# Refining a minibinder against a putative pre-16S rRNA nuclease

The target is a putative pre-16S rRNA nuclease from Flavobacteriales, possibly a single domain of it: MHSKTMWIGLDPGLRRTGLAESDAQGFMTFPVASLATADLARELTTRYGDGSSLHGVALGDPQRLDGGISHGAAARDVVAKVLAALWPEVTVHLVDERLTSKLAAQGAALLGRSKAVKKDKGQLDAAAASLILENFLMQKR

The starting design is a 71-residue minibinder: MSEFEELEEDEELEEILEIMLDILDEIIEDSKNAKRFIKSGDYKEAEKYLAKFFEHVFFLFALIDVVLEMQ

Folding the sequences together gives this model.
């Protein structure tokens, strides 16, 4: 049993999942990567092993403001199942994305008008994961 | 369930099924590559493709579980 070193945040998607990390105290968050969701278990194992060094995982929960089903619910569920099978002892916290998802979607729509911006979609995925993690850590304080 | 929510669920299901078919194609290629490297004696490379195979199957089970829950 070793000391915990960070939280991580995930922005779930059926094809791509954004990854972010915190510092050990949870004061700052850093975008890390955009991962192919099919490779998520391998990518997380390579980076974090069995997850025993993690305080927990903040997983985006894209819900509508009226509480209805949103377009991203399947992606959240798929990523949650991967995490449960990979790291049964690691706590996964669902993070309400209603405002954060709206801002990320607005930014993506604006940026999707050029080819150069489309090549940077990985930066947007990682940035969205960082916002999810930041929102989670602010609520914990 | 509203008609709008049913249309969104149908679109999600179609996307998941498309991804499952893509992953099955990758599993076929992983198997072919693992076989090729076993035959050539490059067992480290064969292991890489067997690991990819296993992880793709792992992901398929997460996908099919979600599909079954949507039914």
């Amino acid at each position: 049993m070793h000391s915990k070193t960070m939280w991580i945040g995930l922005d779930p998607g059926l094809r791509r999942t954004g990854l972010a990390e915190s510092d050990a105290q949870g004061f700052m968050t850093f975008p890390v990567a955009s991962l192919a969701t099919a490779d998520l278990a391998r990518e997380l194992t390579t980076r974090y092993g069995d997850g025993s060094s993690l305080h927990g995982v903040a997983l985006g929960d894209p819900q509508r403001l009226d509480g209805g089903i949103s377009h991203g619910a399947a992606a959240r569920d798929v990523v949650a199942k991967v995490l449960a099978a990979l790291w049964p002892e690691v706590t996964v916290h669902l993070v309400d994305e209603r405002l954060t998802s709206k801002l990320a979607a607005q930014g993506a729509a604006l940026l999707g008008r050029s080819k150069a911006v489309k090549k940077d979609k990985g930066q947007l995925d990682a940035a969205a994961a960082s916002l999810i993690l930041e929102n989670f850590l602010m609520q914990k304080r | 369930m509203s008609e709008f929510e049913e249309l969104e669920e149908d679109e999600e299901l179609e996307e998941i099924l498309e991804i499952m078919l893509d992953i099955l194609d990758e599993i076929i290629e992983d198997s072919k590559n693992a076989k090729r490297f076993i035959k050539s004696g490059d067992y480290k490379e064969a292991e890489k493709y067997l690991a990819k195979f296993f992880e793709h199957v792992f992901f398929l089970f997460a996908l099919i579980d979600v599909v079954l829950e949507m039914q």

The binder presents two helices. The first lies against the target's loop residues Leu14 and Arg15 and reaches His71 and Ala74. The second covers a helical surface that includes the target's Thr37, Ala38, Val78 and Val82, flanked by Arg42 and Lys81.

All structures and effects here come from computation, not from experiment. Each variant is built on, and compared with, the best design so far, called the baseline.

## 1. Glutamate 55 to methionine

Glu55, on the binder's second helix, rests against the target's Arg42 and forms a salt bridge with it. In the complex, methionine here is predicted to reduce affinity sharply.

The variant has no reliable modelled position on the target. Methionine probably suits this polar spot poorly, being long and unable to replace the carboxylate's interactions.

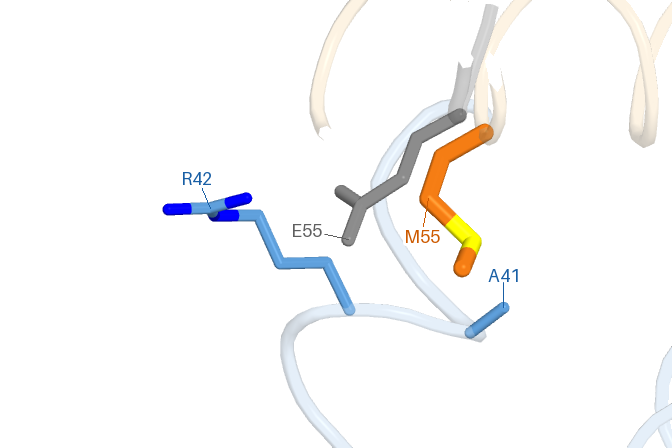
Glutamate 55 to methionine near Ala41 and Arg42, with the old side chain in gray, the new one in orange and target residues in blue. In every panel, a dashed line is a polar contact in that particular model; the discussion ignores those that don't recur across predictions.

## 2. Isoleucine 23 to phenylalanine

Ile23, on the first helix, only grazes the target's Ala38. The binder bearing phenylalanine falls far short of the baseline in the predictions.

Again, no dependable arrangement emerges. The ring may be too bulky, although the original light contact hardly explains such a loss.

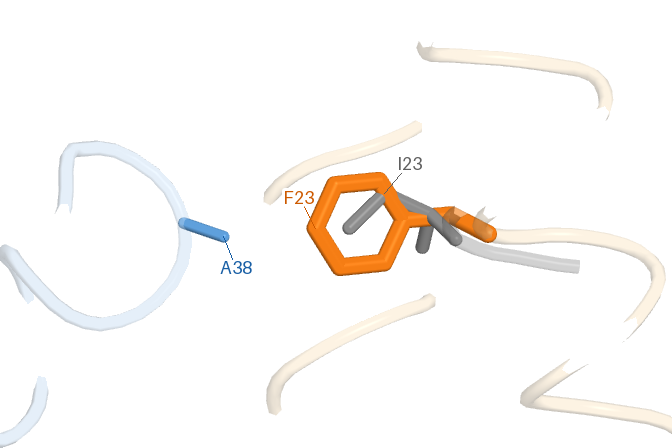
Isoleucine 23 to phenylalanine beside the target's Ala38.

## 3. Phenylalanine 4 to lysine

Phe4, near the binder's N-terminus, has no lasting contact with the target. Lysine is expected to leave binding about as tight as before.

It donates a hydrogen bond to the backbone of the target's Gly67, but such a peripheral bond probably gains little over one with water.

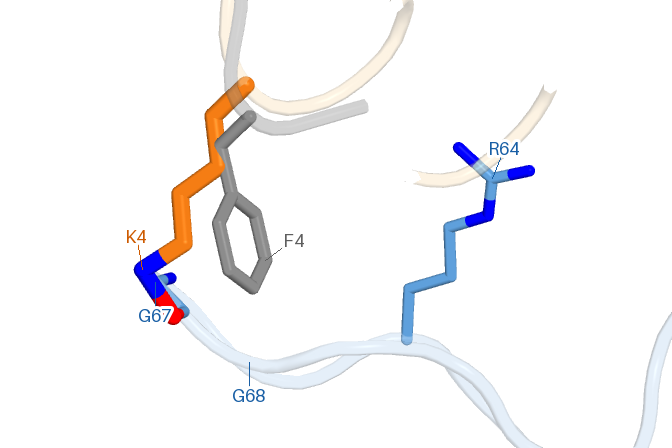
Phenylalanine 4 to lysine with the target's Arg64, Gly67 and Gly68.

## 4. Phenylalanine 4 to arginine and lysine 52 to aspartate

Neither Phe4 nor Lys52, on the second helix, touches the target consistently. Applied together, these replacements favor predicted binding, and both enter the baseline.

Asp52 forms a salt bridge with the target's Arg42. The binder's Glu55 gives up its own bridge there, instead touching the target's Asp39 and hydrogen bonding to the backbone of Ala41 and Arg42. Arg4 sits near the target's like-charged Arg64. The reorganization around Arg42 is a plausible source of the gain, but neither replacement is tested alone.

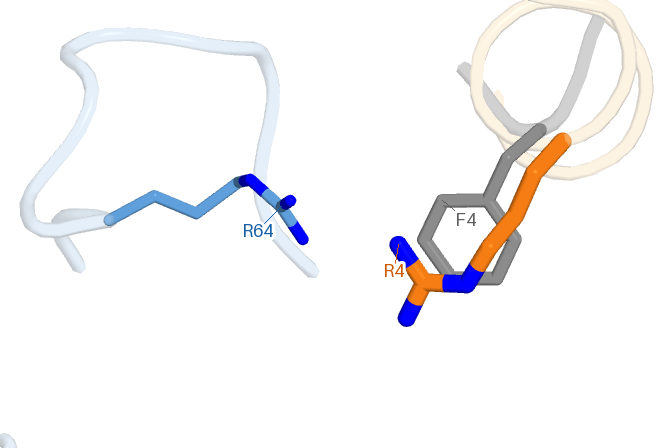
Phenylalanine 4 to arginine near the target's Arg64.

## 5. Glutamate 11 to arginine

Glu11, on the first helix, makes no persistent target contact. The arginine variant is a stronger predicted hit than the baseline and replaces it.

Arg11 also stays clear of the target. Elsewhere, the binder's Glu8 gains a hydrogen bond to the target's His71, and Glu15 gains a salt bridge to the target's Arg15 while Asp22 loses one. The effect seems indirect, perhaps from relieving repulsion along this very acidic helix.

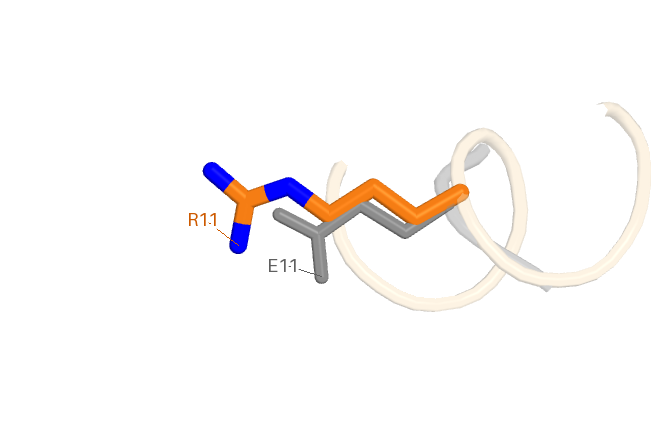
Glutamate 11 to arginine, with no target residue near enough to show.

## 6. Glutamate 55 to serine

Glu55 now lies against the target's Asp39, Ala41 and Arg42, hydrogen bonding to backbone but bringing its charge close to Asp39. Serine is an affinity-enhancing change in the model and is carried forward.

Ser55 hydrogen bonds to the backbone of the target's Ala38, Ala41 and Arg42. The binder's His56 now touches Ala38 and hydrogen bonds to Asp39. A small polar residue probably lets the helix settle closer, even though the binder's Asp52 now approaches the like charge of Asp39.

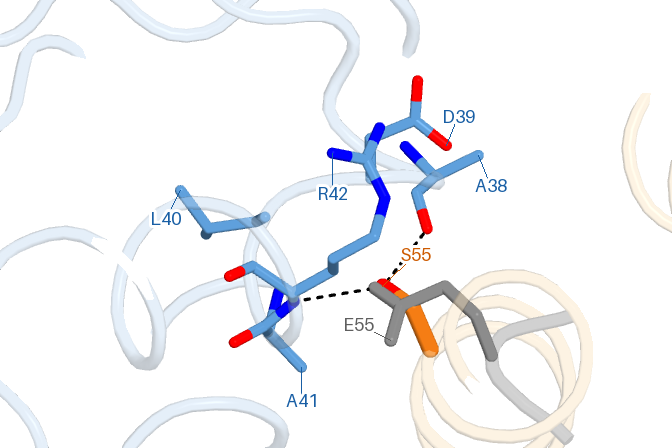
Glutamate 55 to serine beside the target's Ala38, Asp39, Leu40, Ala41 and Arg42.

## 7. Glutamate 12 to glutamine

Glu12, on the first helix, leans on the target's Ala74. The binder bearing glutamine is predicted to perform like the baseline, which stays.

Gln12 touches the target's His71 as well as Ala74. The charge here apparently matters little.

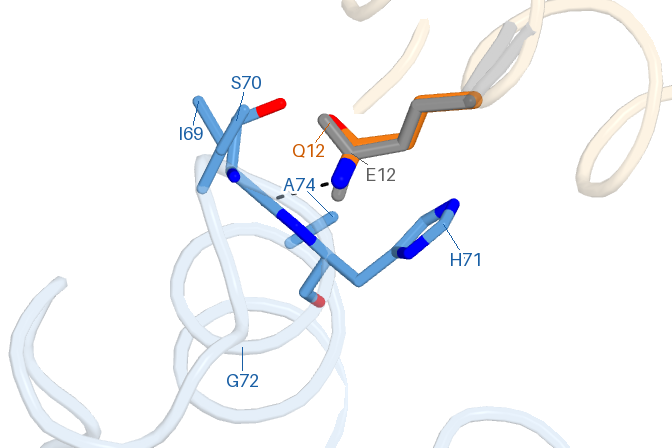
Glutamate 12 to glutamine among the target's Ile69, Ser70, His71, Gly72 and Ala74.

## 8. Glutamate 9 to alanine

Glu9, on the first helix, just brushes the target's Ile69. With alanine, the binder is expected to hold the target about as tightly.

Ala9 makes no regular contact, suggesting that the original touch contributes little.

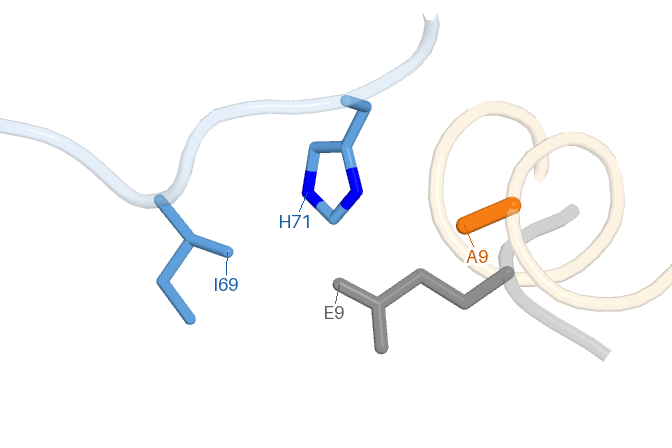
Glutamate 9 to alanine near the target's Ile69 and His71.

## 9. Leucine 7 to lysine

Leu7, also on the first helix, does not engage the target. Applied to the baseline, lysine is neutral for predicted binding.

Lys7 likewise stays out of the interface, which probably explains the tolerance.

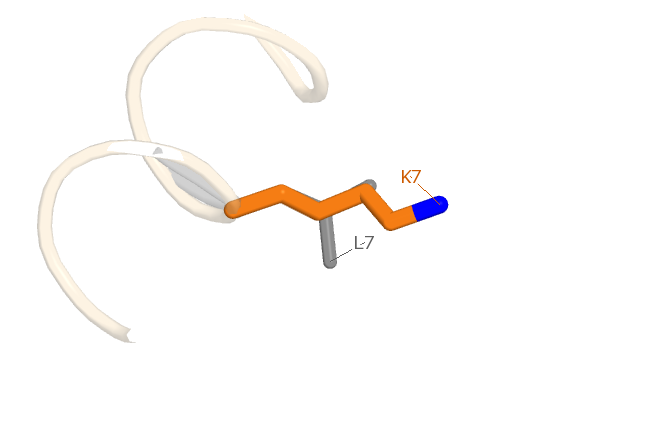
Leucine 7 to lysine, with no target residue within drawing range.

## 10. Phenylalanine 59 to histidine

Phe59, on the second helix, nestles against the target's Thr37, Ala38 and Val78. The histidine variant is a much weaker predicted hit than the baseline.

His59 keeps Thr37 and Ala38 but loses Val78. The smaller, more polar ring probably covers this hydrophobic patch poorly and costs more to remove from water.

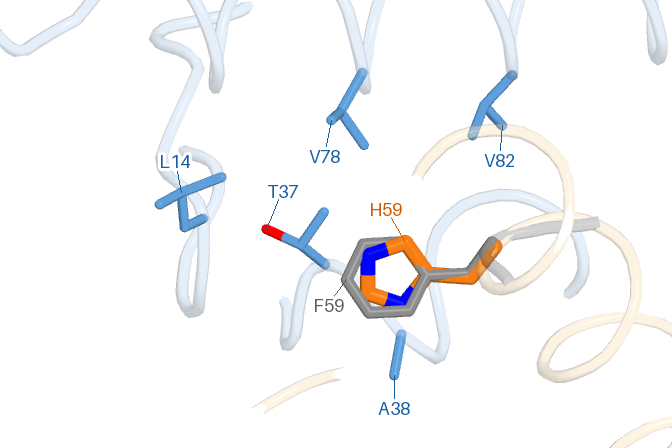
Phenylalanine 59 to histidine with the target's Leu14, Thr37, Ala38, Val78 and Val82.

## 11. Glutamate 12 to isoleucine

The baseline still has Glu12 against the target's Ala74. Isoleucine raises the predicted affinity and joins the baseline.

Ile12 sits against the target's Ile69, Ser70 and His71, and the binder's Met70 also reaches Ile69. Since glutamine changes little, the gain probably comes from branched, nonpolar packing rather than from removing the charge.

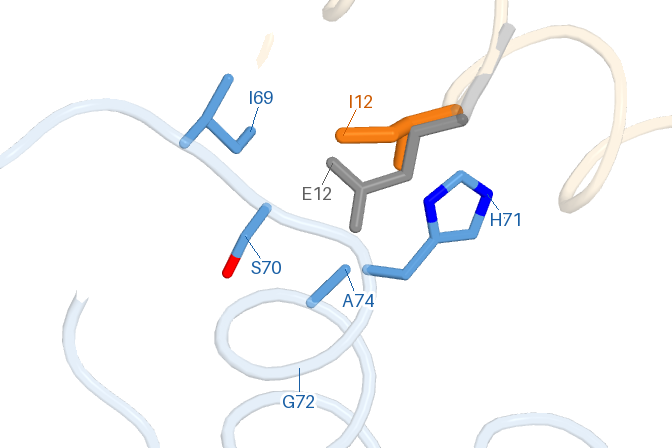
Glutamate 12 to isoleucine among the target's Ile69, Ser70, His71, Gly72 and Ala74.

## 12. Glutamate 8 to valine and isoleucine 19 to tryptophan

On the first helix, Glu8 skims the target's Arg64 and Ile69, while Ile19 contacts its Leu14 and Arg15. The binder bearing both replacements underperforms the baseline by a wide predicted margin.

Val8 grazes Ile69, and Trp19 retains Leu14 and Arg15. However, the binder's Glu15 and Ile16 both lose Leu14, and Glu15 loses its salt bridge to Arg15. Tryptophan may push the helix off this loop, but its effect cannot be separated from valine's.

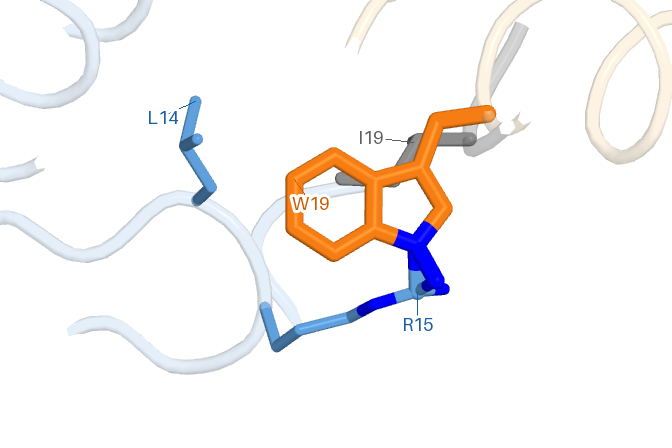
Isoleucine 19 to tryptophan against the target's Leu14 and Arg15.

## 13. Aspartate 22 to glutamate

Asp22, on the first helix, is now only marginally in contact with the target's Arg15. Glutamate is expected to leave binding about as tight, so the baseline stands.

The longer side chain forms a salt bridge with Arg15. This may add little because the binder's Glu15 already pairs with that arginine.

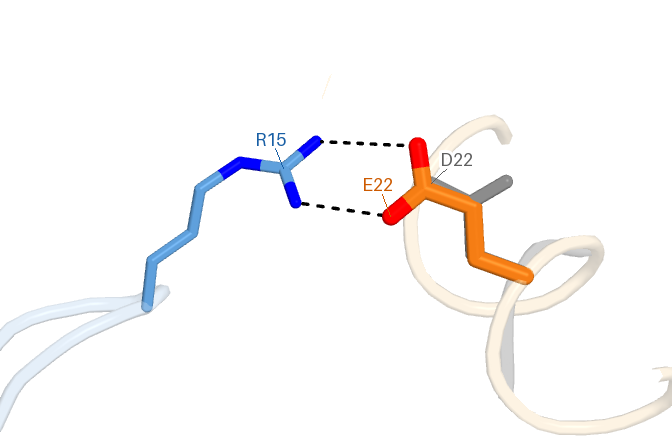
Aspartate 22 to glutamate beside the target's Arg15.

## 14. Serine 55 to glutamine

Ser55 hydrogen bonds to the backbone of the target's Ala38, Ala41 and Arg42 and touches Asp39 and Arg42. Applied to the baseline, glutamine strongly disfavors predicted binding.

Gln55 loses the bond to Ala41, while the binder's Ala51 and His56 lose their packing against Arg42 and Ala38, respectively. New contacts from the binder's Glu8 to Arg64 and Phe58 to Val82 do not compensate. With serine also beating glutamate, and methionine faring poorly, space here appears limited.

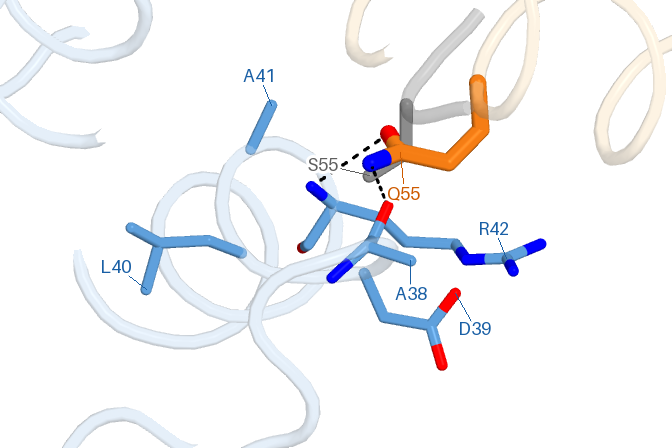
Serine 55 to glutamine beside the target's Ala38, Asp39, Leu40, Ala41 and Arg42.

## 15. Phenylalanine 58 to isoleucine

Phe58, on the second helix, lies across the target's Ala41, Ala85 and Leu86. The isoleucine variant is a stronger predicted hit and becomes the baseline.

Ile58 contacts the target's Val82 instead. The binder's Glu8 gains a salt bridge with the target's Arg64, while Met70 leaves Ile69. The smaller side chain may seat the binder better, though the contacts alone do not settle why.

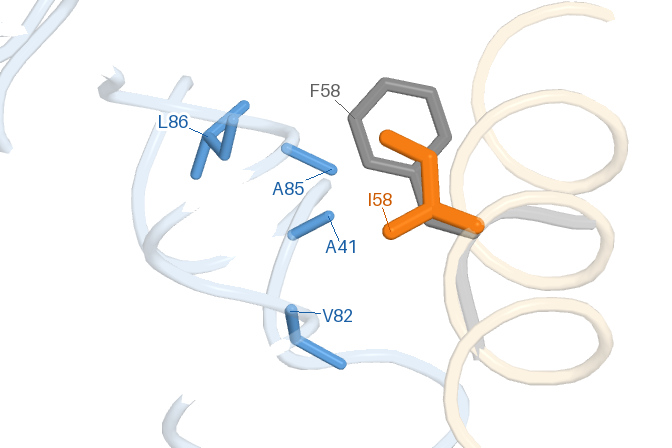
Phenylalanine 58 to isoleucine with the target's Ala41, Val82, Ala85 and Leu86.

## 16. Isoleucine 12 to valine

Ile12 rests on the target's Ile69, Ser70 and His71. Valine is an affinity-neutral change in the model and is not carried forward.

Val12 keeps Ser70 and His71 but loses Ile69, suggesting that either branched, nonpolar side chain is enough.

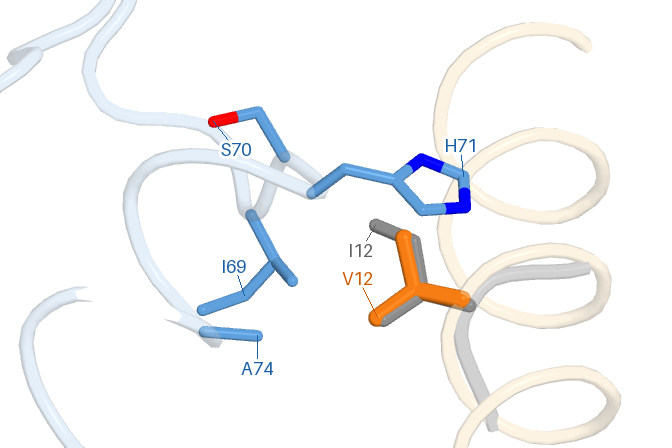
Isoleucine 12 to valine with the target's Ile69, Ser70, His71 and Ala74.

## The resulting design

The best design is variant 15: MSEREELEEDRILEEILEIMLDILDEIIEDSKNAKRFIKSGDYKEAEKYLADFFSHVIFLFALIDVVLEMQ

It differs from the start by Arg4, Arg11, Ile12, Asp52, Ser55 and Ile58. Its interface is modelled with confidence, and it is predicted to bind far better than the starting design.

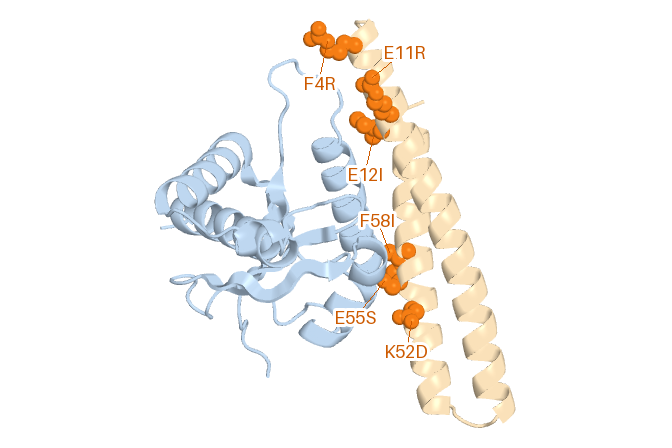
The final complex, with the target in pale blue, the binder in pale orange and the changed side chains as orange spheres.

## What this target wants

On the binder's second helix, the predictions favor phenylalanine at 59 against the target's Thr37, Ala38 and Val78, isoleucine at 58 against Val82, and a small polar serine at 55 to reach the target's backbone. The binder's Ala62, Leu63 and Val66 extend the packing over Val78, while Asp52 and Glu69 pair with the target's Arg42 and Lys81, though none of these is tested alone.

On the first helix, they favor isoleucine or valine at 12 and arginine over glutamate at 11. The binder's Ile16 and Ile19 cover the target's Leu14, and its glutamates meet the target's Arg15 and Arg64.

The predictions disfavor long side chains at binder position 55, histidine at 59, phenylalanine at 23, and valine at 8 combined with tryptophan at 19. An extra hydrogen bond or salt bridge at the rim does not by itself improve predicted binding.